# Nanobody recognition of a bacterial hydrolase

The surface covered by the nanobody on this bacterial hydrolase ran across a stretch of strands, the edges of helices and neighbouring loops. It mixed exposed nonpolar side chains with charged residues and accessible backbone. Every structure and binding outcome described here was computed, not measured.

Target sequence: MALPLAPRPTVIYVDVDDTLVRSFGSKRIPMFPMVERVRELHERGAELYCWSTGGAAYARQTATELGLADCFVAFLPKPHLLLDDVAVKDWRMREVHPSEAPSRDVEELLRRPG

Starting nanobody: EVQLLESGGGLVQPGGSLRLSCAASGRSFRFFNMAWFRQAPGKERELVSEIDWVGSTKYADSVKGRFTISRDNSKNTLYLQMNSLKPEDTAVYYCNALGEEGFEVYEYWGQGTLVTVSS

Numbering is sequential along each chain and follows no antibody scheme. Each candidate was made by editing the best design so far, so edited positions always belong to the binder.

## CDR3 and the target's strands

The first candidate carried R30T/G99T/E100D/F103Y. Binder R30 and G99 only grazed the target. Binder E100 lay against target M31 and P33 and hydrogen-bonded to the F32 backbone. Binder F103 bonded through its backbone to target R22, its ring resting among target M31, P33, M34, P98 and S99. The candidate was predicted to bind worse. Its D100 formed a salt bridge with target R22, and its Y103 reached the backbone of target D18, but binder L98 left target F24 and I29. The lost nonpolar packing may have outweighed the new polar contacts.

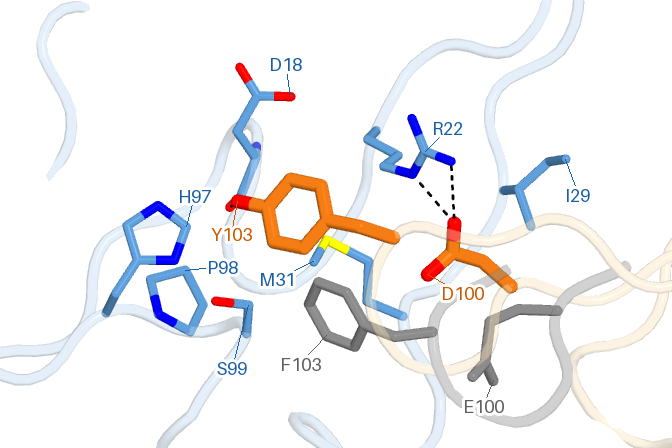
F103Y and E100D, with old side chains in gray, new ones in orange and target residues, including D18, R22 and M31, in blue. Each close-up shows one of several predicted models, with close polar atoms joined by dashes; the text goes by what most predictions agree on, which may be fewer bonds.

E100R/V105T reversed the charge beside target M31 and P33 and added a hydroxyl where binder V105 met target F24 and I29. Predicted binding was far weaker, with no reliable placement of the nanobody. Arginine near target R22 and a polar group on a greasy patch were both plausible causes.

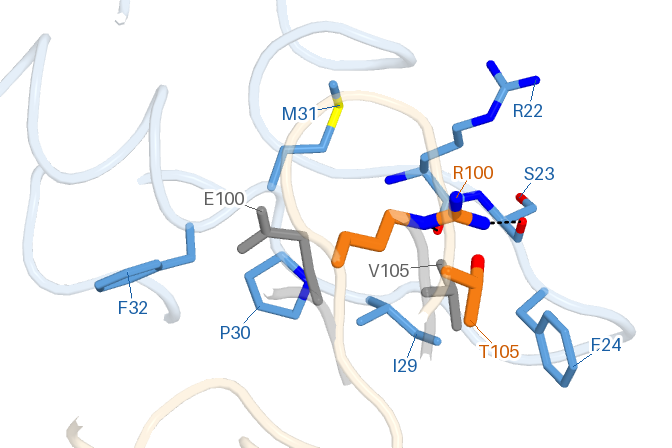
E100R and V105T near target R22, F24, I29 and M31.

F31V/F103E replaced the CDR1 ring that touched target P30, F32, V35 and L66, along with the CDR3 ring beside target M31 and P98. This was a much poorer predicted binder, and its position was uncertain. Valine probably left space unfilled, while glutamate would have brought charge among methionines and prolines.

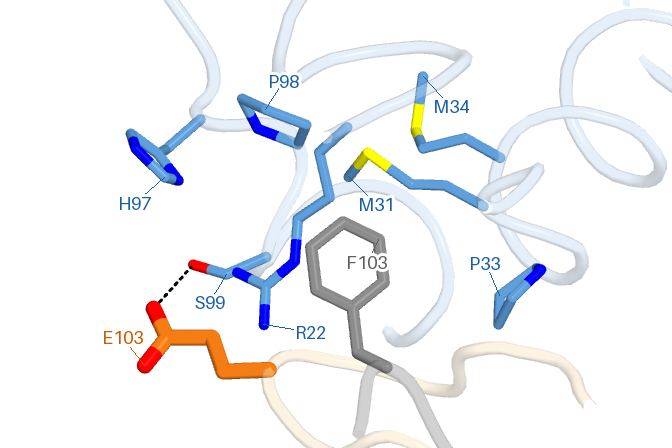
F103E among target R22, M31, M34 and P98.

N33T/E100V changed an asparagine that brushed target K27, R28 and I29, and the glutamate bonded to the backbone of target F32. The pair was expected to reduce affinity sharply. No dependable complex emerged, leaving the cause unresolved.

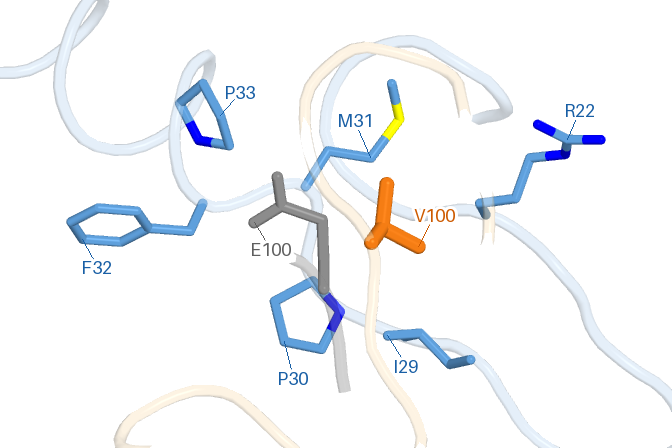
E100V beside target M31, F32 and P33.

## CDR1 and the helical edge

S28A/E101S altered two residues that had no lasting contact with the target. The candidate was predicted to bind better and became the best design so far, so both edits were carried forward. Binder A28 and R27 now lay against target F32, and salt bridges joined binder R27 to target E36 and binder E104 to target R22. Binder E100 lost its hydrogen bond, and binder F103 left target P33. Alanine's methyl group may have suited the target's aromatic ring better than serine did, although neither edit was tested alone.

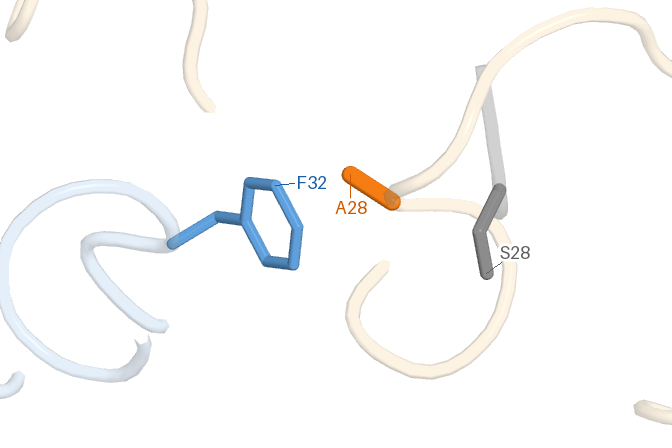
S28A beside target F32, with the old binder laid onto the new pose.

R27H/F31K/E50D/L98A changed the arginine newly paired with target E36, the ring against target P30 and V35, the glutamate paired with target K27, and the leucine on target F24 and I29. Predicted binding was much weaker, and the complex could not be modelled with confidence. Burying lysine would likely be costly, and the shorter replacements may have fallen short of their partners.

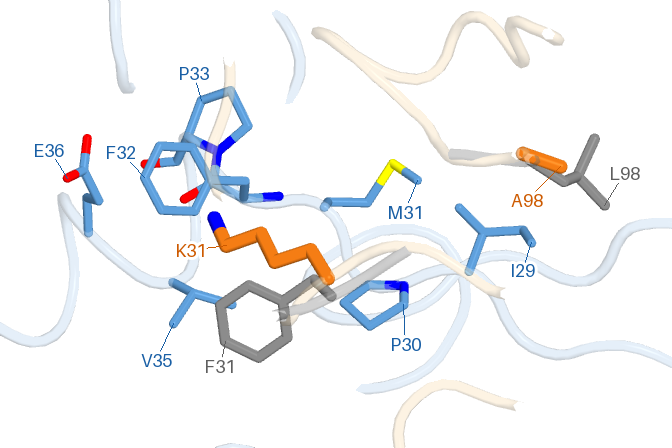
F31K and L98A near target I29, P30, F32 and V35, with the variant laid onto the earlier design's pose.

F31L/E100Y replaced the ring that reached target L66 and the glutamate on target M31 and P33. It was predicted to bind far worse. Binder L31 kept target P30, F32 and V35 but missed L66. Binder Y100 spread over the target's strands and bonded to its S23 backbone, while binder F103 lost its backbone bond to target R22. The tyrosine may have gained its contacts by displacing the rest of CDR3.

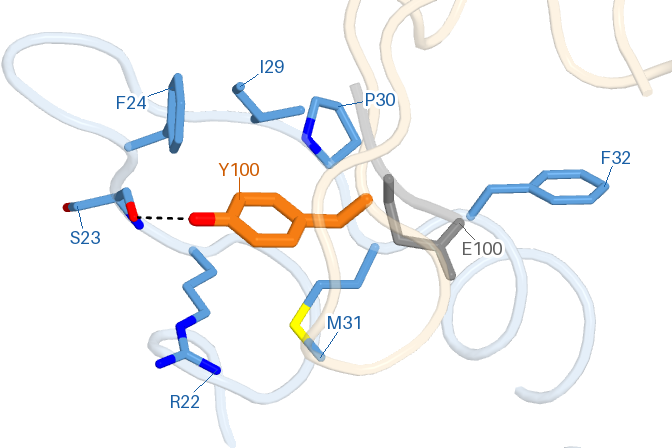
E100Y against target R22, S23, F24, I29 and M31.

R30Y/N33V/F103W/E104L came next. Binder R30 by now bonded to the backbone of target E65, and binder N33 skimmed the strands. Binder F103 sat by target M31 and P98, and binder E104 paired with target R22. The candidate was a far poorer predicted binder. Its W103 kept the phenylalanine's contacts and added target T19, but the bond to target E65 and the salt bridge disappeared. Binder A28, F31 and W53 also lost contacts, suggesting that the disturbance spread through CDR1 and CDR2.

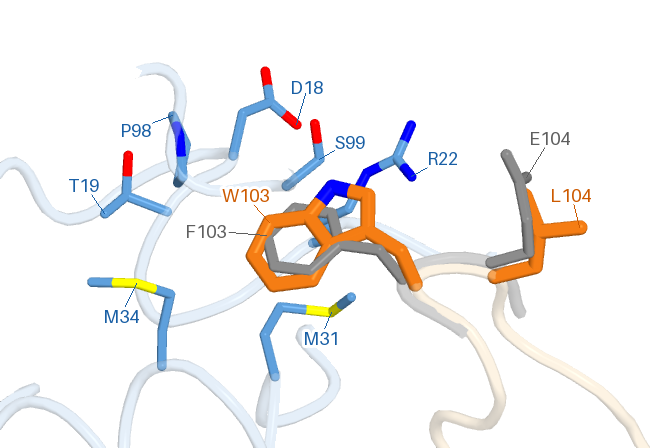
F103W and E104L near target T19, R22, M31 and P98.

F31L/F103I put aliphatic side chains in place of the rings touching target L66 and P98, respectively. Predicted binding was far weaker. Binder L31 again missed target L66, binder I103 merely grazed target R22, and binder E104 lost its salt bridge. Nonpolar character alone seemed insufficient at one or both sites without the reach of a ring.

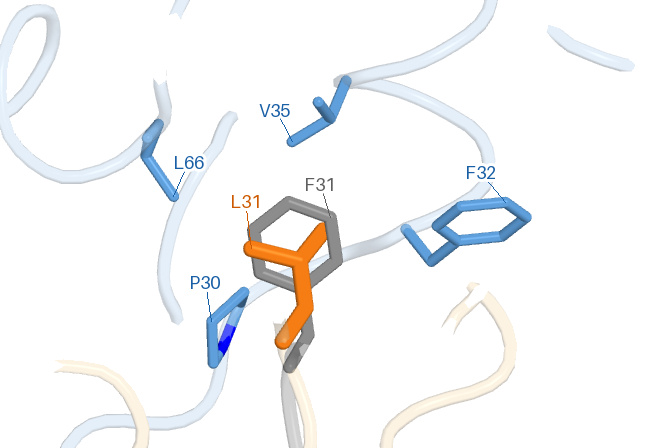
F31L among target P30, F32, V35 and L66.

## The patch at target F24 and I29 and the charged rim

R27W/V54H/L98W/V105M replaced the partner of target E36, the valine against target E65, and both residues covering target F24 and I29. These edits were expected to reduce affinity greatly, and no trustworthy arrangement was found. A lost salt bridge or crowding over the strands could have been responsible.

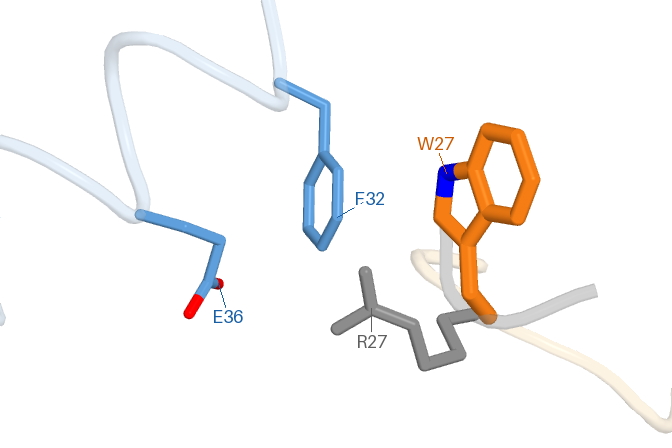
R27W beside target F32 and E36.

In A28D/E50W/V54Y/V105M, the old residues touched, in order, target F32, K27, E65 and the patch at F24 and I29. The candidate was predicted to bind much worse, with no settled orientation. Possible reasons included placing a charge against target F32 and depriving target K27 of its acidic partner.

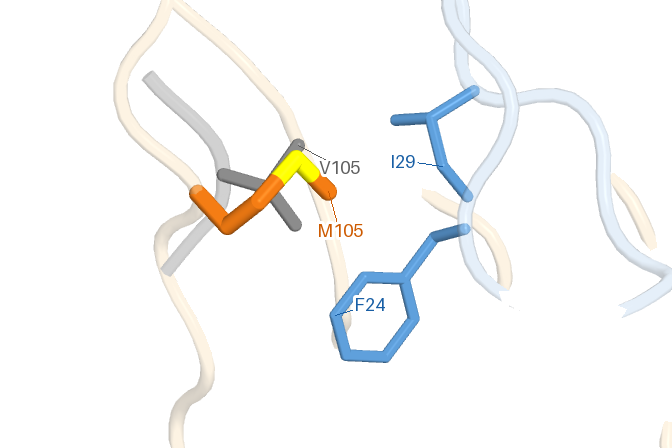
V105M over target F24 and I29.

R30H/E50W/E104L/V105L edited the residue bonded to target E65, the glutamates paired with target K27 and R22, and the valine on target F24 and I29. Predicted binding was again far weaker, and the geometry was too uncertain to read. Removing acids that faced the basic strands offered a likely explanation, though the other edits may have contributed.

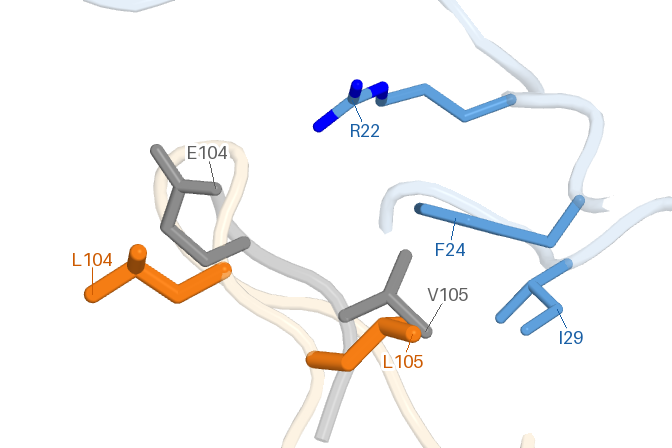
V105L and E104L near target R22, F24 and I29.

F31P/V105S exchanged the ring among target P30, F32, V35 and L66, together with the same valine. The result was a much poorer predicted binder with no convincing fit. Both edits removed nonpolar surface, and proline may also have distorted CDR1.

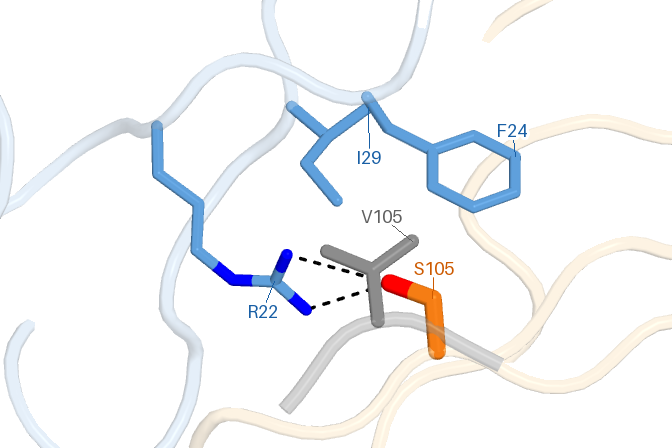
V105S beside target R22, F24 and I29.

## The hollows around target P30 and M31

F31L/N33Y/G99E/F103L replaced the rings beside target P30 and M31 with leucines and enlarged two residues that lightly touched target I29. It was predicted to bind far worse and could not be placed reliably. The edits may have left gaps in the hollows while crowding the strand.

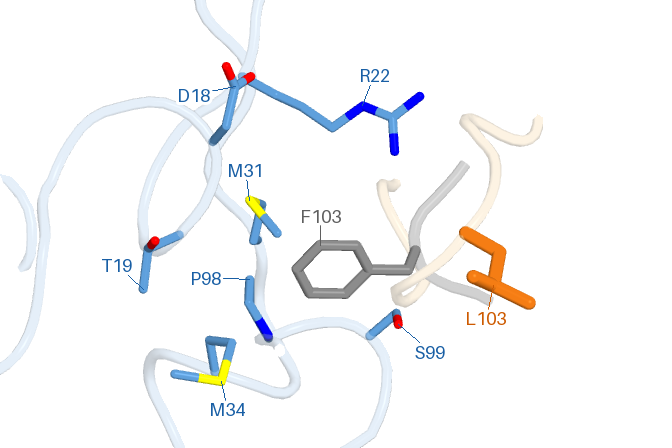
F103L among target R22, M31, M34 and P98.

F31I/E100D changed the ring against target P30 and L66 and shortened the acid on target M31 and P33. Although chemically conservative, the pair was expected to reduce affinity severely. No clear binding mode emerged, but isoleucine's branched shape may have fitted the ring's site poorly.

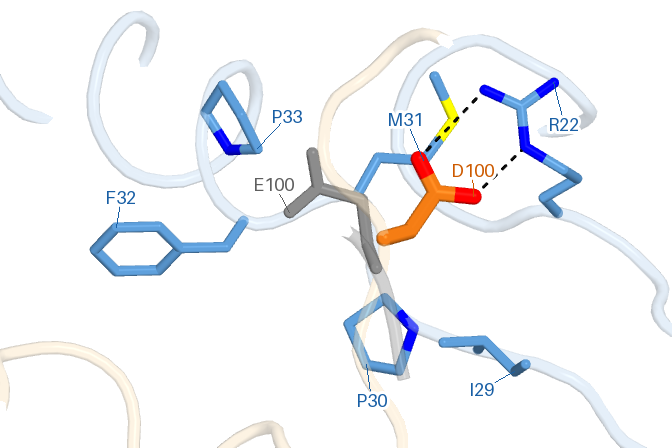
E100D near target R22, M31 and P33.

V54L/G102N/F103Y/V105I enlarged the valine on target E65, a glycine without stable contact, the ring by target M31 and P98, and the valine on target F24 and I29. Predicted binding was stronger, and this became the best design so far, with all four edits retained. Binder L54 and I105 kept their predecessors' partners, while binder N102 brushed target P33. Binder Y103 preserved the backbone bond to target R22, added a hydrogen bond to the backbone of target D18, and nestled against target R22, M31, H97, P98 and S99. Binder E104 lost its salt bridge, and binder E100 left target P33.

The tyrosine hydroxyl and fuller aliphatic packing were plausible sources of the gain. However, F103Y had made the same contacts in the first candidate, a poorer predicted binder, so it could not take the credit alone.

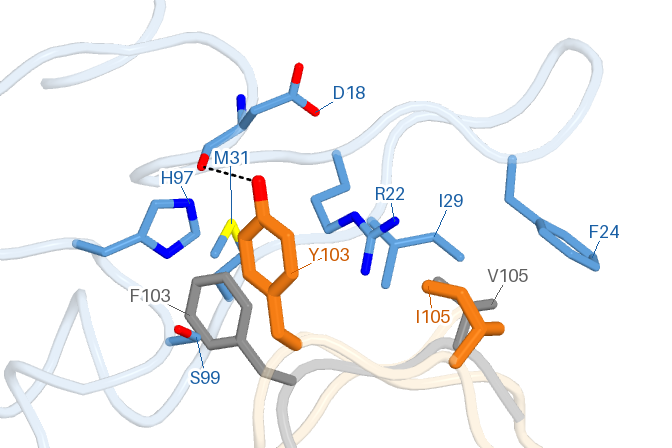
F103Y and V105I with target D18, R22, F24, I29 and H97.

E50G/W53N/E100M/E104W included an edit at binder W53, which lay against target P30, E65 and L66 and bonded to the backbone of target R28. The three glutamates respectively paired with target K27, touched target M31 and grazed target R22. The candidate was predicted to bind far worse, and its placement was doubtful. Losing the tryptophan and the salt bridge together probably loosened CDR2's hold.

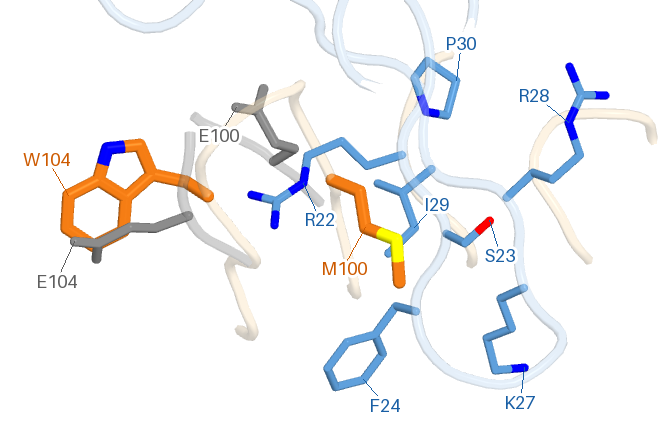
E104W and E100M near target R22, F24 and I29, with the variant laid onto the earlier design's pose.

F31L/Y106K changed the ring that reached target L66 and a tyrosine with no persistent target contact. Predicted binding was weaker, and the edits were not kept. Binder L31 once more missed target L66, and binder K106 made no lasting contact. Binder R30 also lost its bond to target E65, and binder L98 left target K27. The shorter reach of leucine was the likelier cause, though an indirect effect of the lysine remained possible.

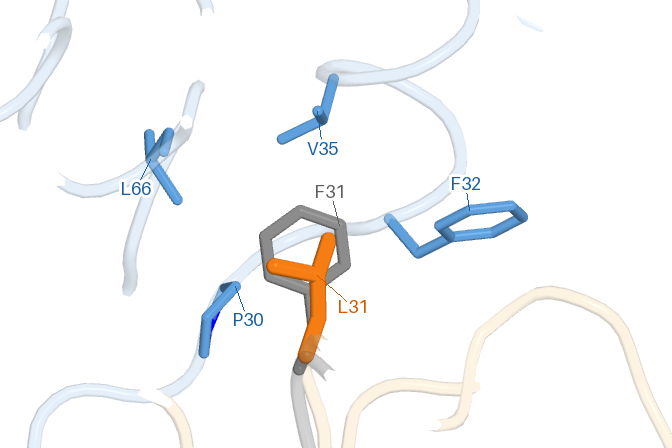
F31L with target P30, F32, V35 and L66.

## The interface as a whole

The best design overall carried S28A/V54L/E101S/G102N/F103Y/V105I and was predicted to bind far better than the starting nanobody.

Final sequence: EVQLLESGGGLVQPGGSLRLSCAASGRAFRFFNMAWFRQAPGKERELVSEIDWLGSTKYADSVKGRFTISRDNSKNTLYLQMNSLKPEDTAVYYCNALGESNYEIYEYWGQGTLVTVSS

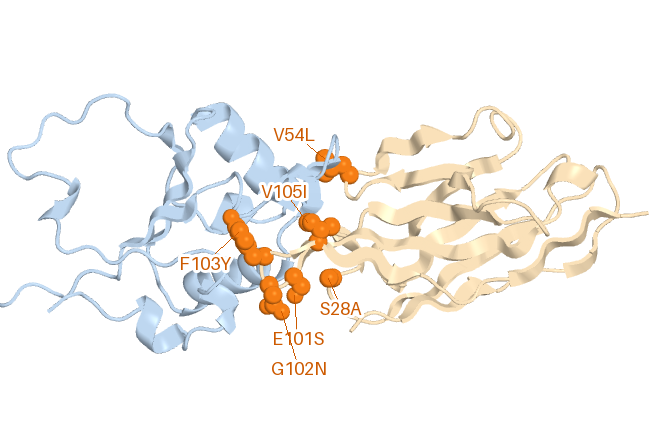
The whole final complex, with the target in pale blue, the binder in pale orange and side chains that differ from the start as orange spheres.

Because edits always came in groups, the preferences at single positions remain inferences. The predictions favored an aromatic core in the binder: F31 spanning target P30, F32, V35 and L66, W53 beside target P30 and E65, and Y103 by target M31, bonded to target D18 and R22. Around this core they favored modest aliphatic side chains, with A28 on target F32, L54 on target E65, and L98 and I105 over target F24 and I29. They also favored keeping the polar links from binder R27 to target E36, binder E50 to target K27, and binder R30 to the backbone of target E65.

Every candidate that replaced binder F31, E50 or E100 was a poorer predicted binder. The predictions also argued against a nonaromatic residue at binder position 103, a polar one at 105, and bulky replacements for the charged residues at the rim.